Mutating a minibinder against a pH-inducible stress response protein

The target is the pH-inducible protein involved in stress response (putative kinase) from Gammaproteobacteria.

Target sequence: MAVSAKHDEFNHWWATEGDWVEEPNYRRNGMSGVQCVERNGKKLYVKRMTHHLFHSVRYPFGRPTIVREVAVIKELERAGVIVPKIVFGEAVKIEGEWRGNAVAGD

Starting binder sequence: QLEKLRAKFYASLSDVSEAKNDPGALEFLFVVALETVVAFSKGLSPEERKEIKEKAAEVLKKAFADLNPELLEKVAKDFLKSN

A model of the two together, with the target as the first chain:
Amino acid sequence: MAVSAKHDEFNHWWATEGDWVEEPNYRRNGMSGVQCVERNGKKLYVKRMTHHLFHSVRYPFGRPTIVREVAVIKELERAGVIVPKIVFGEAVKIEGEWRGNAVAGD
Amino acid sequence: QLEKLRAKFYASLSDVSEAKNDPGALEFLFVVALETVVAFSKGLSPEERKEIKEKAAEVLKKAFADLNPELLEKVAKDFLKSN
Repeated sequence: MAVSAKHDEFNHWWATEGDWVEEPNYRRNGMSGVQCVERNGKKLYVKRMTHHLFHSVRYPFGRPTIVREVAVIKELERAGVIVPKIVFGEAVKIEGEWRGNAVAGD
Repeated sequence: QLEKLRAKFYASLSDVSEAKNDPGALEFLFVVALETVVAFSKGLSPEERKEIKEKAAEVLKKAFADLNPELLEKVAKDFLKSN
């Protein structure tokens, strides 16, 4: 049976295993880290995080900091700044835990 | 190395978000984020790099304005003067 389409792409990237280029950092009951994986001959950088929330007017109940990070990178790209291209960037709440996953290429 | 620069960039954006109660840490990490963004542009002309610095500073300052907008405005301004 198919998992909800809402989470299918997130779950795909969340299950991805690669080499840690930034070892996991565990603090405030959460984790974050960056892996390097290879897809179709290209290196991708997969950031994974849990729990670390920021609060704002748009997100008064909080969202993982990766949401802000992805937005910043996209705004830099729109401004003509050379930055890694975002392939995927989402935050989902699964079993009461906020999870964030961002994938960037060259 | 480019792989390490990319990882440092991601880490700096996350670290800035978590430094809201420490102005010294916030200043340092914000500068690191700016420097890593500019490093992606090292193949550009001095004029293009100046434009990139200005755009990056404005984007990052706005993105983190909820933390300490007065400090970040000052840090961005000082960063642009240090060409």

All structures and outcomes described here are computed predictions, not laboratory measurements.

1. What does L67W do at binder Leu67, a helix 3 residue that only grazes the target's Arg68? Prediction: The mutation is strongly deleterious, and the starting design remains the incumbent, the best design so far. The variant cannot be placed on the target with confidence, and so faint an original contact does not explain so large a loss.

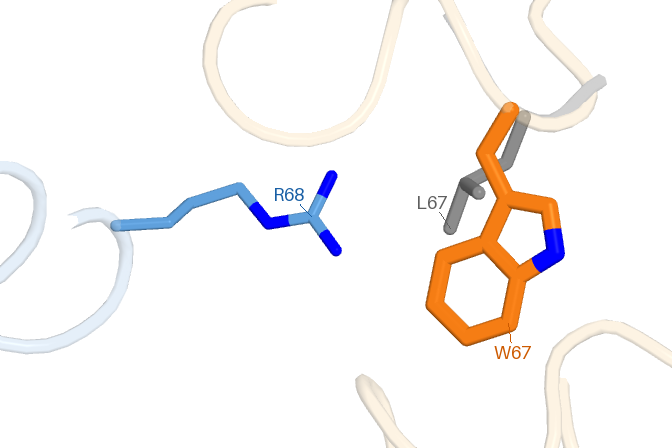
L67W beside target Arg68, with the old side chain in gray, the new one in orange and the target in blue. The close-ups each come from a single predicted structure, whose polar contacts are dashed; the text goes by what most predictions agree on, which may be fewer bonds.

2. Binder Lys55, in helix 3, rests against target Ala79 and hydrogen-bonds to its backbone. How does K55W fare? Prediction: Computed binding goes down sharply, and the incumbent stands. No reliable bound arrangement emerges. A rigid indole probably cannot reproduce the backbone bond made by lysine's flexible, charged tip.

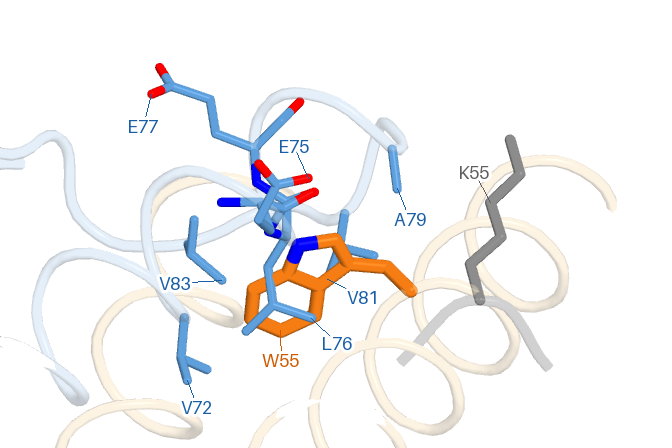
K55W laid onto the earlier design's pose, near target Glu75, Leu76, Ala79 and Val81.

3. What follows from V59I, where binder Val59 in helix 3 lies against target Glu75 and Leu76? Prediction: The mutation is neutral and is not kept. Isoleucine touches the same residues, suggesting that a slightly larger side chain with the same branching fits. Elsewhere, binder Tyr10 and Glu18 gain contacts with target Lys47 and His52 respectively, while binder Ser14 loses a hydrogen bond to target Glu69.

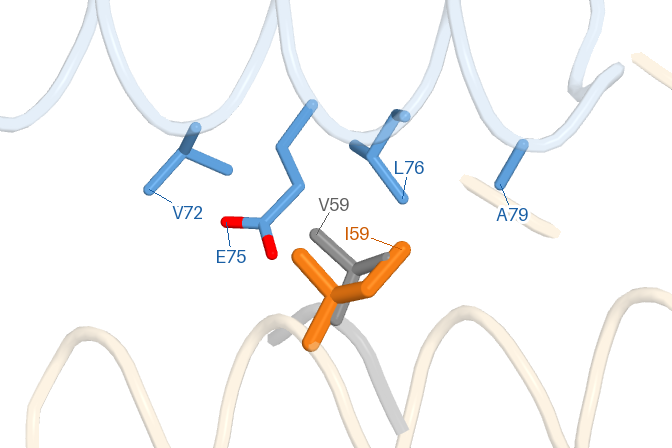
V59I with target Val72, Glu75, Leu76 and Ala79.

4. How does K55M affect the design, given binder Lys55's packing and backbone hydrogen bond at target Ala79? Prediction: The effect is strongly negative, so lysine stays. The model leaves the variant's position uncertain. Methionine is long and flexible like lysine but has no amino group, which suggests that the hydrogen bond or the charge matters here.

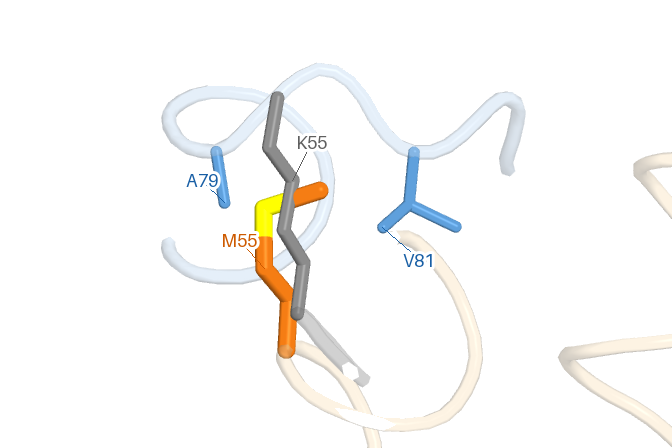
K55M beside target Ala79 and Val81.

5. Binder Ser14, in helix 1, hydrogen-bonds to target Glu69 through both backbone and side chain. What does S14D do? Prediction: It is expected to impair binding and is dropped. There is no trustworthy complex to inspect, but aspartate replaces a hydrogen-bond donor with a negative charge that would likely repel the glutamate.

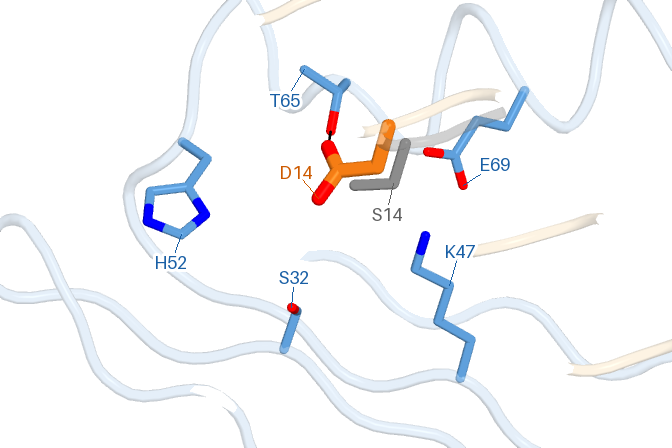
S14D among target Lys47, His52, Thr65 and Glu69.

6. What happens when F9Y adds a hydroxyl to binder Phe9, a helix 1 residue pressed against target Ile73? Prediction: Computed binding falls steeply, and phenylalanine is retained. The variant finds no convincing placement. The hydroxyl may be costly to bury against a nonpolar surface without a hydrogen-bond partner.

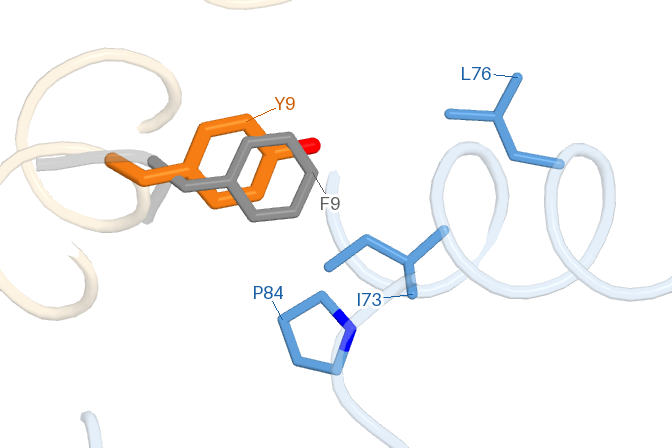
F9Y with target Ile73, Leu76 and Pro84.

7. Binder Phe64, in helix 3, leans on target Arg68 and Val72. What comes of F64V? Prediction: The mutation is highly deleterious and leaves the incumbent in place. Its contacts cannot be assigned reliably, but valine is probably too short to cover the surface that the aromatic ring spans.

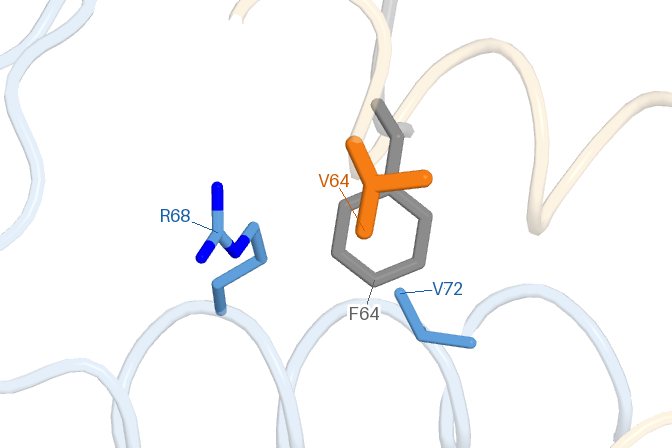
F64V facing target Arg68 and Val72.

8. How does L60W fare at binder Leu60, which brushes target Val72 and Leu76 from helix 3? Prediction: The effect is negative, and leucine stays. The bound structure is uncertain. A light contact need not mean spare room, and tryptophan may crowd either the target or the binder's own helices.

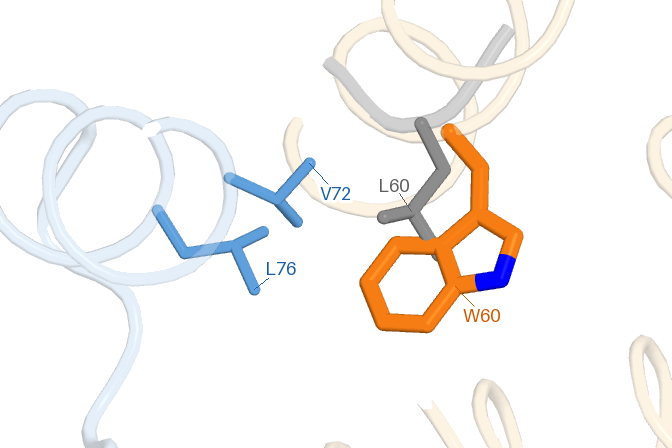
L60W near target Val72 and Leu76.

9. What does V59M do where binder Val59 meets target Glu75 and Leu76? Prediction: It is expected to impair binding severely and is discarded. No dependable binding mode is found. Since isoleucine is tolerated, this position may need a compact side chain branched close to the backbone, which methionine is not.

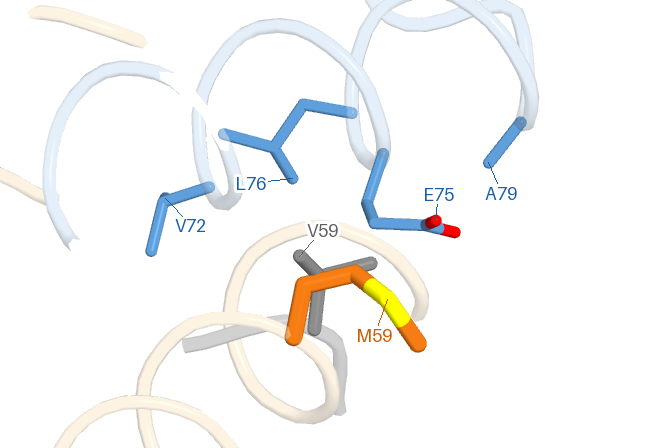
V59M with target Val72, Glu75, Leu76 and Ala79.

10. Binder Leu13, in helix 1, nestles against target Glu69, Val72 and Ile73. What is the effect of L13R? Prediction: Computed binding drops far below the incumbent's, so leucine remains. The model cannot settle on a complex. Although arginine could in principle pair with Glu69, pushing its charge against the two nonpolar residues probably costs more.

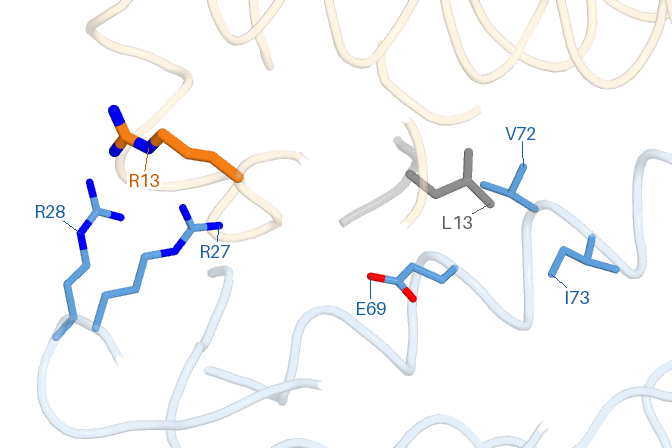
L13R superposed on the earlier design's pose, with target Arg27, Arg28, Glu69, Val72 and Ile73.

11. What does A56F bring to binder Ala56, a helix 3 residue just within reach of target Leu76 and Val81? Prediction: The mutation is deleterious and is not carried forward. The ring's contacts are uncertain, but a space that suits a methyl group may be too tight for it.

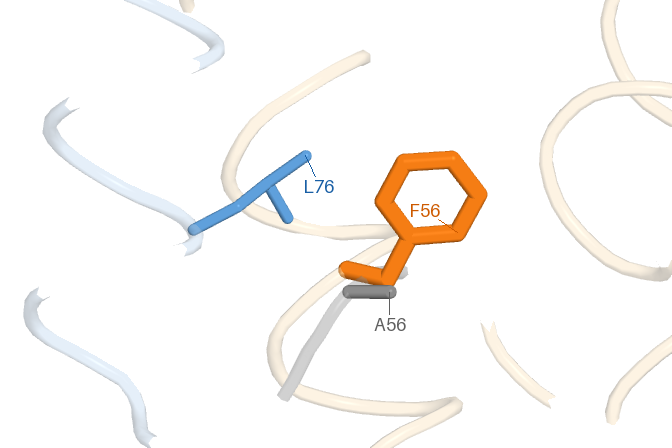
A56F next to target Leu76.

12. Binder Glu18, in helix 1, forms a salt bridge with target Arg27. How does E18Q fare? Prediction: Computed binding goes up, and this variant becomes the incumbent. Gln18 gives up the salt bridge, hydrogen-bonds to the backbone of target Leu53 and touches target Thr65. Binder Leu60 also settles against target Leu76. The gain may arise because an amide, unlike a carboxylate, can donate a hydrogen bond as well as accept one.

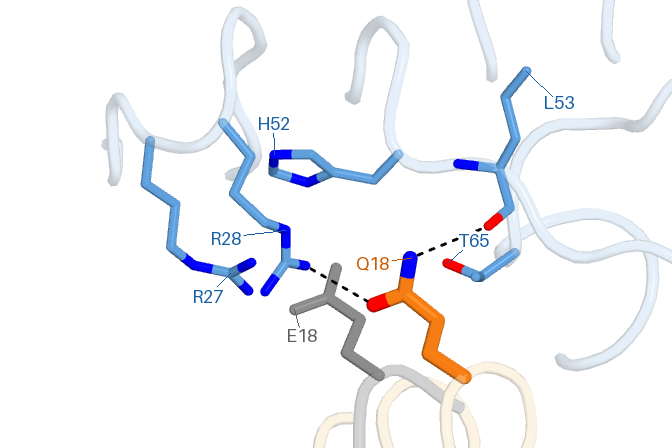
E18Q with target Arg27, His52, Leu53 and Thr65.

13. What does Y10M do at binder Tyr10, a helix 1 residue that now contacts target Ile73 and Pro84? Prediction: The effect is neutral, so the E18Q design remains the incumbent. Met10 lies against target Val34 and Ala104 and makes a backbone hydrogen bond to target Lys47, while binder Phe9 reaches target Val83. One set of contacts seems to replace another of similar worth.

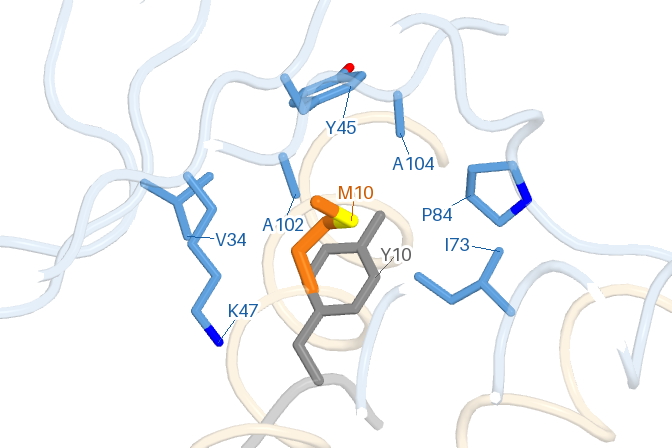
Y10M among target Val34, Lys47, Ile73, Pro84 and Ala104.

14. Binder Ala63, in helix 3, skims target Arg68 and Val72. What follows from A63G? Prediction: Computed binding is essentially unchanged, and alanine stays. Glycine is just as marginal a contact, so the methyl group probably adds little. Binder Phe9, Tyr10 and Val37 pick up target Val83, Val34 and Leu76 respectively, while binder Leu44 parts from target Ile82.

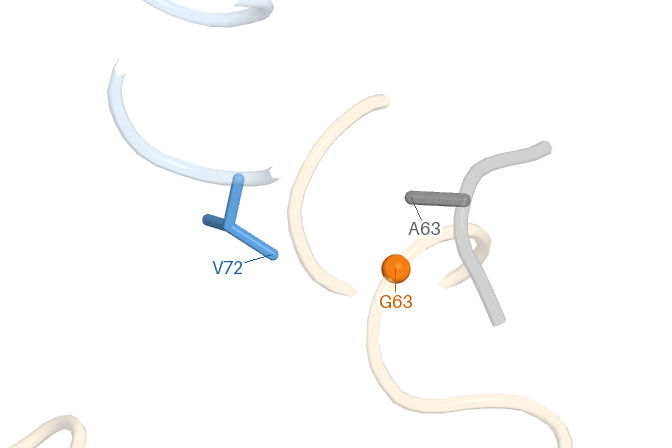
A63G beside target Val72.

15. How does L60V fare now that binder Leu60 sits against target Leu76? Prediction: The mutation is strongly deleterious and is rejected. The variant has no well-defined position on the target. With tryptophan also unfavorable, the site appears to need leucine's size and shape, whether to reach the target or to support the binder's fold.

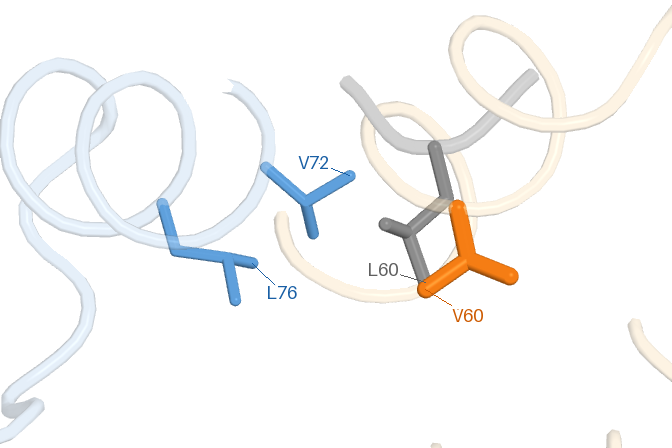
L60V with target Val72 and Leu76.

16. Binder Arg6, in helix 1, lies along target Tyr45, Pro84 and Asp106. What does R6Q do? Prediction: It is expected to improve binding, making R6Q/E18Q the incumbent. Gln6 keeps the Tyr45 and Pro84 contacts and hydrogen-bonds to the backbone of target Gly105. Binder Ala7 gains target Val34, and binder Tyr10 gains target Lys47 and Glu69. The shorter, neutral side chain may let helix 1 seat more closely.

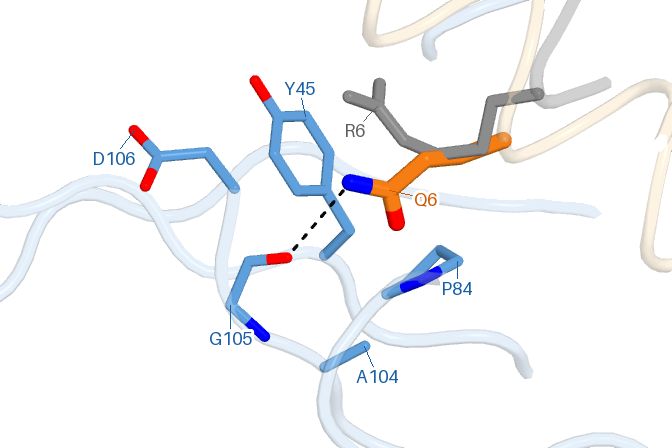
R6Q with target Tyr45, Pro84, Gly105 and Asp106.

17. What comes of V37L, where binder Val37 in helix 2 touches target Leu76? Prediction: The effect is negative, and the incumbent holds. Leucine still meets Leu76, but binder Phe9 loses that residue, and binder Tyr10 loses target Glu69 and Ala102. The added bulk plausibly nudges helix 1 out of place.

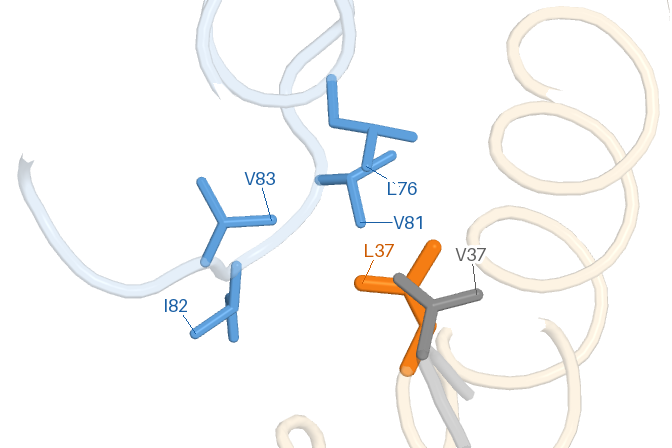
V37L near target Leu76, Val81, Ile82 and Val83.

18. In the R6Q/E18Q design, binder Tyr10 contacts target Lys47, Glu69, Ile73 and Ala102. How does Y10M fare here? Prediction: The mutation is beneficial and joins the incumbent. Met10 rests against Lys47 and Ile73, and binder Ser14 gains packing with Glu69. Binder Gln6 loses its bond to target Gly105, and binder Val37 leaves target Leu76. These contacts do not clearly explain the gain. Because the same mutation is neutral in trial 13, a flexible side chain may fit better once Gln6 is present.

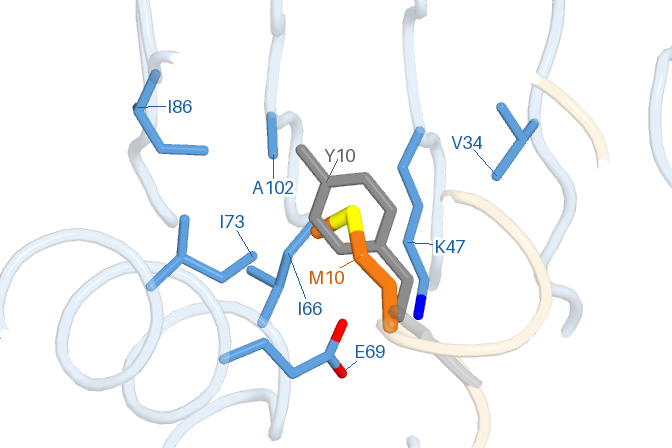
Y10M with target Val34, Lys47, Glu69, Ile73 and Ala102.

19. What does I52N do at binder Ile52, a helix 3 residue in contact with target Val81? Prediction: Computed binding stays about level, and isoleucine is retained. Asn52 touches target Val81 and Ile82 and hydrogen-bonds to the latter's backbone. Binder Glu3 and Asp15 gain salt bridges to target Lys43 and Arg27 respectively, and binder Phe40 reaches target Val83. The cost of stripping water from the amide may offset these additions.

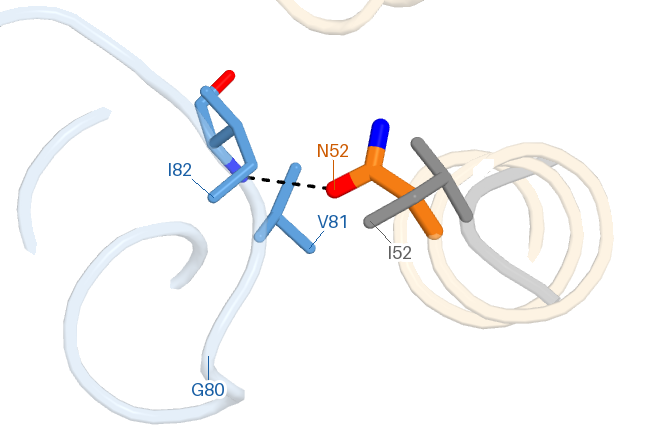
I52N beside target Gly80, Val81 and Ile82.

Which design comes out best overall? It is R6Q/Y10M/E18Q, which has a confidently modelled interface and is predicted to bind far better than the starting design.

Final binder sequence: QLEKLQAKFMASLSDVSQAKNDPGALEFLFVVALETVVAFSKGLSPEERKEIKEKAAEVLKKAFADLNPELLEKVAKDFLKSN

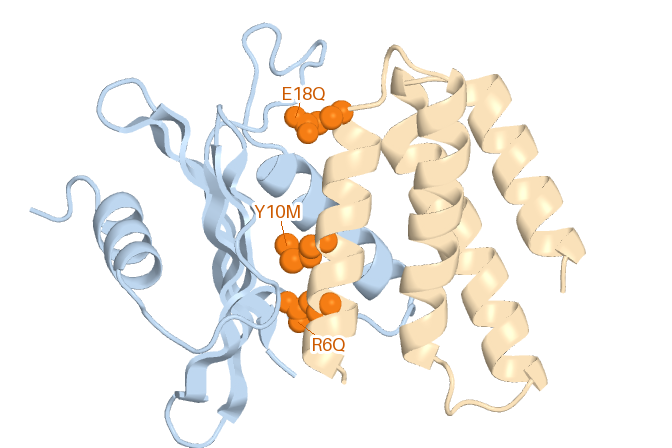
The final complex, with the target in pale blue, the binder in pale orange and the R6Q/Y10M/E18Q side chains as orange spheres.

What does this target want from a binder? The predictions favor closely fitted nonpolar side chains along the target helix that carries Val72, Ile73 and Leu76. Binder Phe9, Leu13, Val59, Leu60 and Phe64 carry this core, and among the replacements tried there, only isoleucine at 59 is tolerated. Binder Phe40, Leu44, Ile52 and Ala56 cover the neighboring target loop from Val81 to Pro84, where asparagine at binder position 52 also serves.

Along binder helix 1, the predictions favor neutral glutamines over the original charged residues at positions 6 and 18, the first against target Tyr45 and Pro84, the second bonded to the backbone of target Leu53. Methionine is preferred at position 10 once Gln6 is in place. They also favor keeping binder Ser14, small and polar beside target Thr65 and Glu69, and binder Lys55, although its contact with target Ala79 is absent from the final model.

The predictions argue against extra bulk at binder positions 37, 56, 60 and 67, shorter side chains at 60 and 64, and methionine at 59. They likewise disfavor a hydroxyl on the ring at 9, arginine at 13, nonpolar replacements at 55, and an acid at 14 facing target Glu69.